Biochemist: Which surface of the target does the binder cover? The target is a carboxymuconolactone decarboxylase-like domain-containing protein, and the binder is a 92-residue minibinder.

Target sequence: MARIEPLTIENASPAGAEILSAIKGKIGMVPNIYAAMAHSPAALSAKLSFDEAFGKSTLSAAVKEQLALAIAGANSCDYCASAHTAIGKGAGLDENELGSNLAGNASDPKVQALLTLAKNIVATQGNLSDDQVAQAREAGVTDAELVEVVATVAINIFTNYFNHIAATDIDFPVVSTETVAS

Starting binder: DRFDDDDDRDDESTREEMRLLLRNFRDAVEEARDNGNIEEIHRASWVFYQLLQYFSGDEDFEDLMEEAEDLIRFAQRVAEDMERELEARRSR

In silico complex, binder last:
Amino acid sequence: MARIEPLTIENASPAGAEILSAIKGKIGMVPNIYAAMAHSPAALSAKLSFDEAFGKSTLSAAVKEQLALAIAGANSCDYCASAHTAIGKGAGLDENELGSNLAGNASDPKVQALLTLAKNIVATQGNLSDDQVAQAREAGVTDAELVEVVATVAINIFTNYFNHIAATDIDFPVVSTETVAS
Amino acid sequence: DRFDDDDDRDDESTREEMRLLLRNFRDAVEEARDNGNIEEIHRASWVFYQLLQYFSGDEDFEDLMEEAEDLIRFAQRVAEDMERELEARRSR
């Protein structure tokens, strides 16, 4: 089923095995996305380092998950939709809100502006009009948040595209993007 | 209350958010243990670890991060105990 076979700690390169062992030691398992990505220890290391550094963002954990869902919906990534729904639930978001976020909608007006901004970035490859940027600023999106939404889009595209190429088997409760795909 | 937007309140709101994450994770681990679902303990641990990255390295929340790490270790011990019980049953 998967195009890129998930590695085990035993059959990974030494550098890959070190990373996968650290993940398993911390959480007791290795998610399929990381096990497949470990074919390139450099790419996996870069992804994990980005997440660690970006944890200090001004965007909250919940907002970054809402953004991740909107981006997964826009890019039709069921793996990412499934994983980020699980994370969003852990962050205290209810299932109705998470389902709305997958479709690019949010109950909070400022979060809506952030999701709209992210979807516009995905749809235009970052070539937003002055009016689109002005709309985000009018809704209270700051310069720091503009930068962080770009970063969030980029890292989610990386995982969306990786999971499409790899045909990664979903190891979370499945959430389909079929009903929200644009 | 409309003018109470200083940093202390933001920190307490952030601490309340982290306490919710701790509760949600503990509840998920205990439910998975009660249901005999080892895989759900690991998935819950991964979810929790993703969320903790937002608080990592901030000394204002170091006490809660220590609690979080203890809780991850608790989850791993629960999973290990369940694995040993499963293996013991297969061997008999």

Structural biologist: The binder lays its second helix across a largely nonpolar patch, including target I27, P31, I87, A91 and F172, bordered by charged K26, D51 and E52. Every structure and outcome here comes from computed models, judged at the interface, and none is measured.

Biochemist: What comes of the first trial, E17->D with Q76->E?

Structural biologist: The pair is predicted to be neutral, so the starting design stays. Binder E17, in helix 1, only grazes target A61 and A62, and the shorter aspartate makes no lasting contact. In helix 3, glutamate loses Q76's hydrogen bonds to the backbone of target G25 and K26, which appear dispensable.

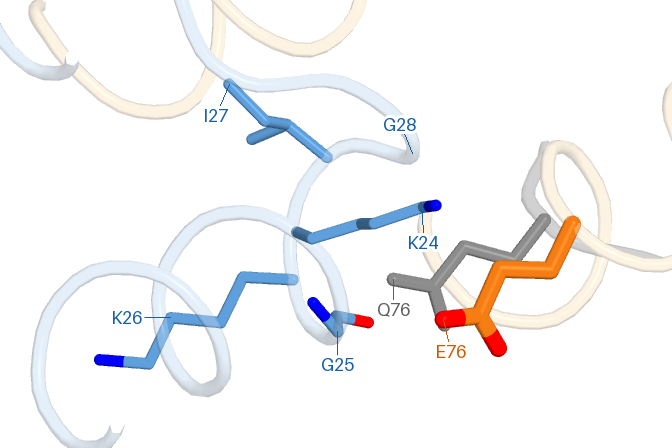
Q76->E near target G25 and K26, with the old side chain gray, the new one orange and target residues blue. The close-ups each come from a single predicted structure, whose polar contacts are dashed; the text goes by what most predictions agree on, which may be fewer bonds.

Biochemist: And Q53->F, in helix 2?

Structural biologist: This variant is expected to be a stronger binder and becomes the best design so far. Glutamine lies against target D51 and hydrogen-bonds to the backbone of E52. Phenylalanine gives up that bond but rests on both residues, perhaps covering their nonpolar stems. Binder W46 also reaches target Y34, and I72 meets K26, so the gain may not be wholly local.

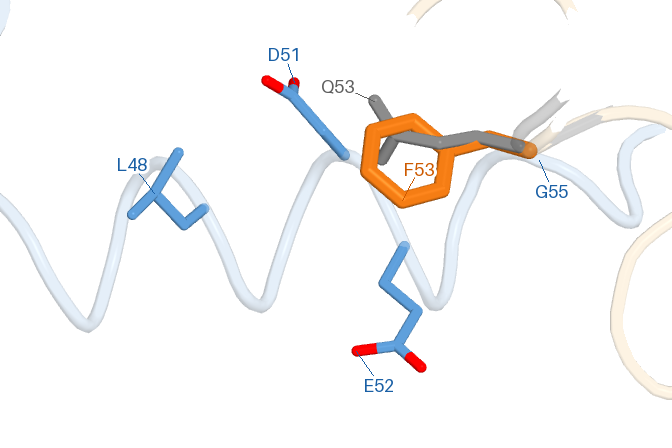
Q53->F beside target L48, D51 and E52.

Biochemist: How does E69->A, in helix 3, fare?

Structural biologist: It ranks lower and is dropped. Binder E69 only brushes target K26, and alanine has no stable contact. Losing a negative charge near that lysine could explain it, though binder H42, R43 and W46 also lose contacts.

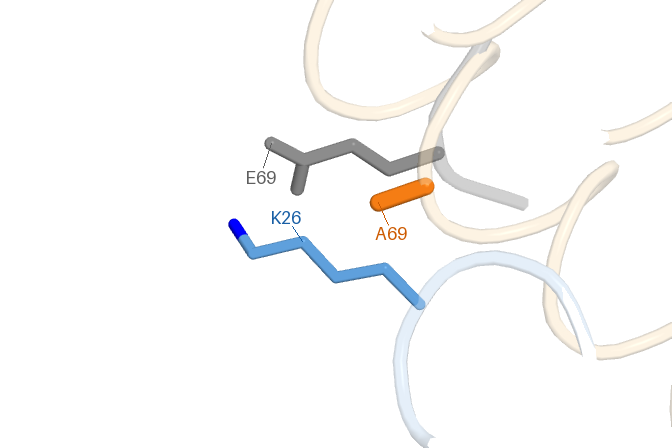
E69->A near target K26.

Biochemist: What about L21->I together with Y49->W?

Structural biologist: The combination is predicted to be beneficial, and both are kept. In helix 1, isoleucine trades leucine's contact with target A91 for glancing ones, while binder E17 settles against target S60 and A61. In helix 2, tryptophan retains tyrosine's contacts with target K26 and I27 and adds I23 and Y34. The larger ring plausibly buries more nonpolar surface, but neither mutation is tested alone.

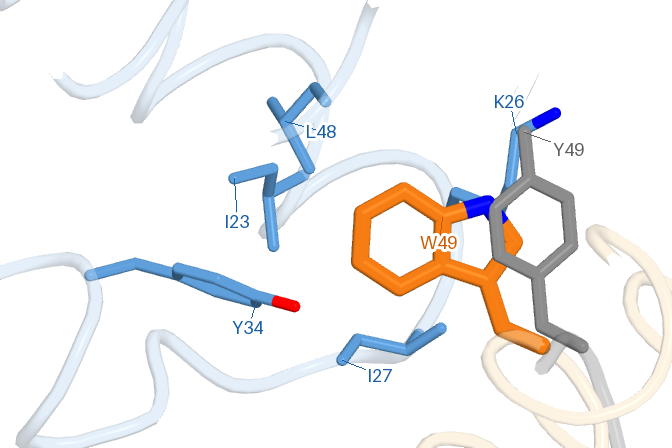
Y49->W among target I23, K26, I27 and Y34.

Biochemist: Where does L51->R with I72->Y land?

Structural biologist: Far lower than the best design so far, and both are discarded. The variant cannot be placed on the target with confidence, so its contacts are unknown. Binder L51 normally sits on target I87, G90 and A91, a nonpolar spot that probably suits a charged arginine poorly. Tyrosine replacing I72, beside target K26, could also contribute.

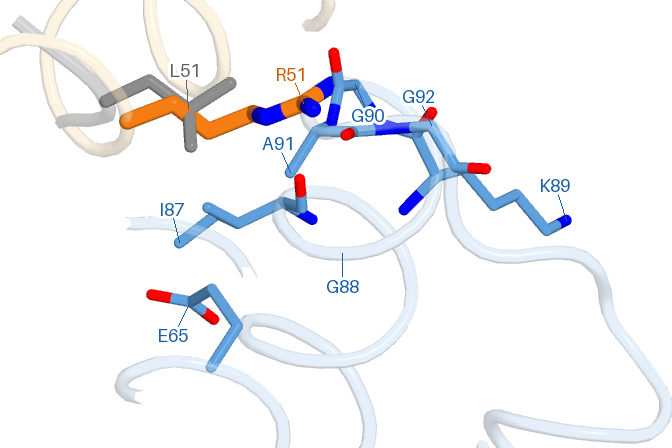
L51->R laid onto the earlier design's pose, near target I87, G90 and A91.

Biochemist: Take W46->F with F53->M.

Structural biologist: The ranking hardly moves, and neither is adopted. At binder position 46, phenylalanine touches the same target residues as tryptophan: I27, P31, Y34 and F172. Methionine at 53 keeps target D51 but loses L48 and E52, which F53 reaches in the best design so far. Both may be harmless, or their effects may cancel.

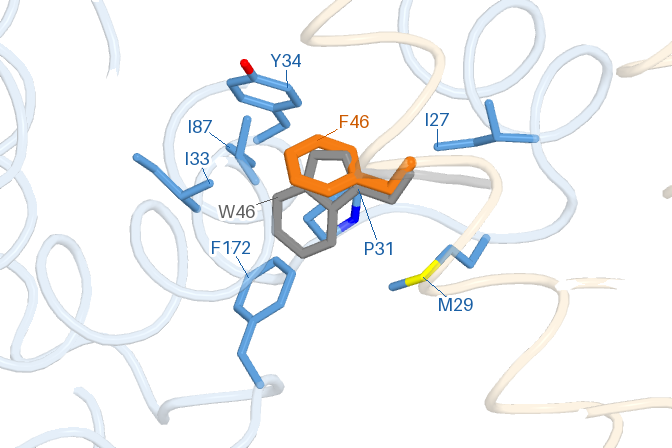
W46->F against target I27, P31, Y34 and F172.

Biochemist: What happens with L20->F and F55->P?

Structural biologist: That design is expected to be a weaker binder and is set aside. In helix 1, phenylalanine presses on target A91 and G92, which leucine only skims. Proline, however, loses binder F55's contact with target A61 and, lacking a backbone NH, may distort the end of helix 2. Binder R9 also lets go of target S57 and T58.

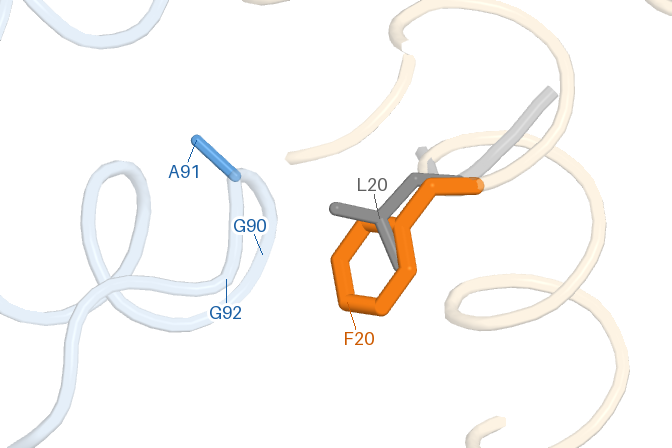
L20->F beside target G90, A91 and G92.

Biochemist: And F53->S paired with I72->F?

Structural biologist: Together they are predicted to be neutral, so nothing is carried forward. Serine makes only faint contact with target D51, E52 and G55, while phenylalanine at 72 leans on target K26 as isoleucine does. The contacts don't explain why losing the ring at 53 costs so little; F72 might compensate.

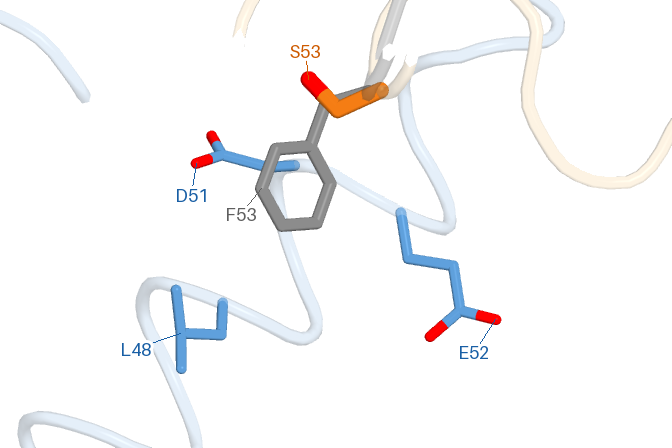
F53->S near target L48, D51 and E52.

Biochemist: How about S45->W with I72->L?

Structural biologist: The pair ranks lower, and we keep neither. Like serine, tryptophan touches target I27, and it adds a hydrogen bond to the backbone of K26. But leucine at 72 slips off target K26, and binder E17, Y54 and S56 each lose a contact. The bulky ring may nudge helix 2 out of place.

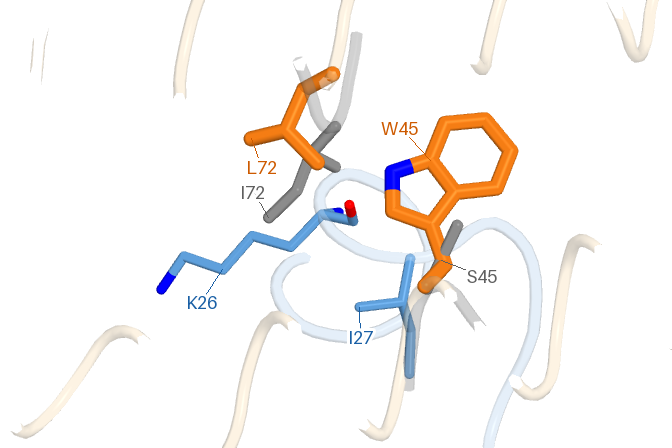
S45->W and I72->L beside target K26 and I27.

Biochemist: What is the prediction for L51->M and Y54->E?

Structural biologist: They are predicted to be deleterious as a pair and are left behind. Methionine keeps target G90 and A91 but loses I87. Binder Y54 lies along target A61, K64 and E65, hydrogen-bonding to E65; glutamate replaces all that with a backbone hydrogen bond to K56. Lost packing or repulsion from E65 could be responsible.

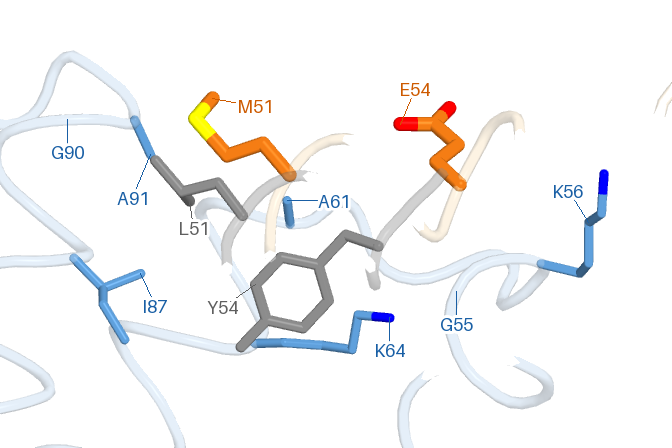
L51->M and Y54->E with target K56, A61, K64, I87, G90 and A91.

Biochemist: And W46->F again, this time with M18->L?

Structural biologist: This ranks higher and becomes the best design so far, with both mutations. Neither residue at binder position 18, in helix 1, makes lasting contact with the target, and F46 keeps tryptophan's partners, target I27, P31, Y34 and F172. The contacts don't explain the gain. Leucine might steady the binder's fold, or the smaller ring might fit better.

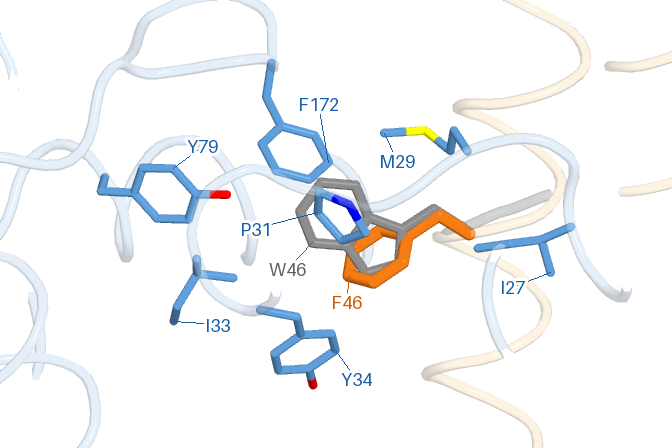
W46->F surrounded by target I27, M29, P31, Y34 and F172.

Biochemist: What does H42->R do alongside I72->L?

Structural biologist: The predicted effect is neutral, so neither is retained. In helix 2, arginine covers target G28 and M29 as histidine does, and the backbone hydrogen bond shifts from I27 to G28. Leucine at 72 stays on target K26. One hydrogen-bond donor seems to stand in for another.

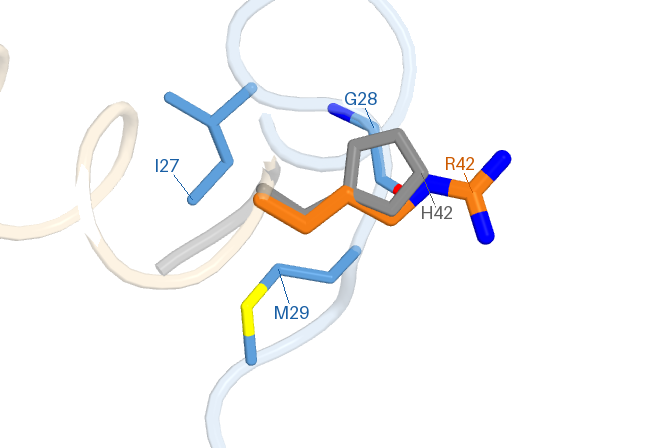
H42->R beside target I27, G28 and M29.

Biochemist: And I72->L by itself?

Structural biologist: It ranks about level, and isoleucine stays. Both similarly sized, nonpolar side chains rest on target K26, though binder Q76 loses its hydrogen bond to the backbone of target I27. This points to S45->W as the likelier cause of the earlier decline, albeit in a slightly different design.

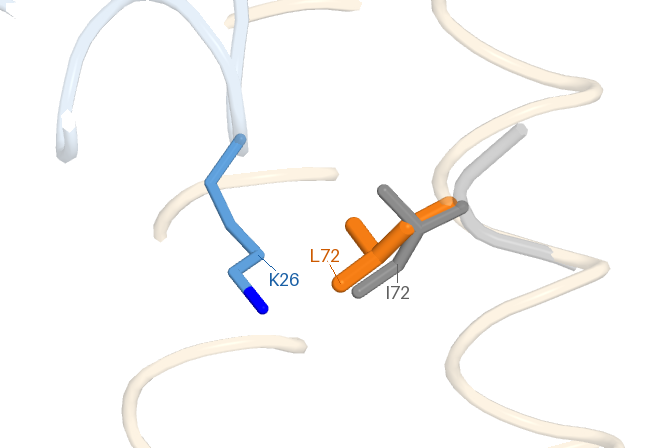
I72->L next to target K26.

Biochemist: How does V47->A, in helix 2, compare?

Structural biologist: It is predicted to be neutral and is not taken up. Valine touches target A86 and I87, whereas alanine keeps only I87, and binder N24 gains packing on target G90. Valine's extra methyl groups apparently add little.

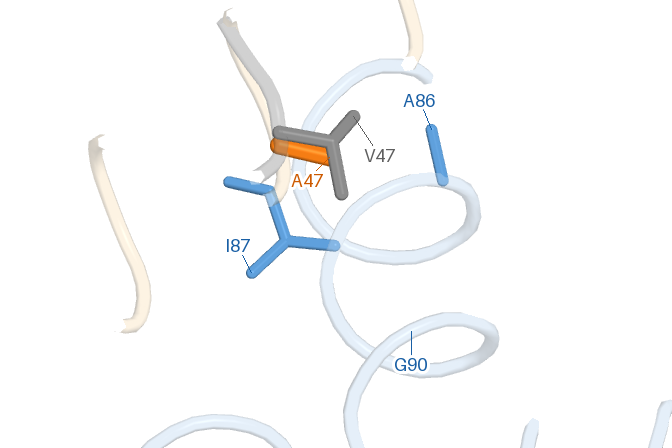
V47->A near target A86, I87 and G90.

Biochemist: What about S45->A with Y54->N?

Structural biologist: The variant ranks much the same, leaving the best design so far unchanged. Alanine, small like serine, still touches target I27. Asparagine keeps target A61 and hydrogen-bonds to K64 instead of E65, so an uncharged polar residue may suffice at binder position 54.

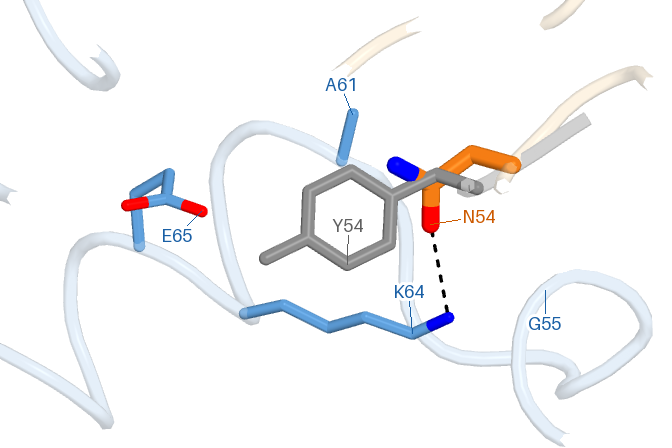
Y54->N near target A61, K64 and E65.

Biochemist: Which design comes out best overall?

Structural biologist: The one carrying M18->L, L21->I, W46->F, Y49->W and Q53->F. It ranks far higher than the start, with a confidently predicted interface.

Final binder: DRFDDDDDRDDESTREELRLILRNFRDAVEEARDNGNIEEIHRASFVFWQLLFYFSGDEDFEDLMEEAEDLIRFAQRVAEDMERELEARRSR

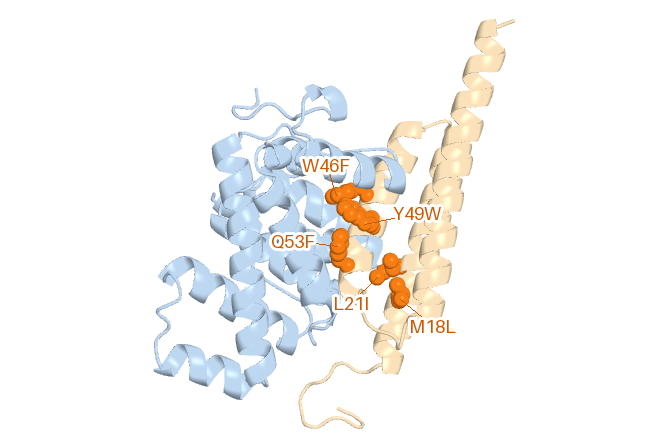
The final complex, with the target pale blue, the binder pale orange and side chains that differ from the start as orange spheres.

Biochemist: So what does this target want from a binder?

Structural biologist: The predictions favor a nonpolar face on binder helix 2: an aromatic at 46 over target I27, P31, Y34 and F172, tryptophan at 49 against I23, K26, I27 and Y34, and leucine at 51 on I87, G90 and A91. Phenylalanine beats glutamine at binder position 53, although smaller residues hold level in paired trials.

Around that face, they favor a hydrogen-bond donor at binder position 42, a small residue at 45, an uncharged polar one at 54 and glutamate at 69, near target K26. Positions 47 and 72 tolerate conservative nonpolar swaps. Avoid alanine at 69 and, more tentatively because each comes with a second mutation, tryptophan at 45, arginine or methionine at 51, glutamate at 54 and proline at 55.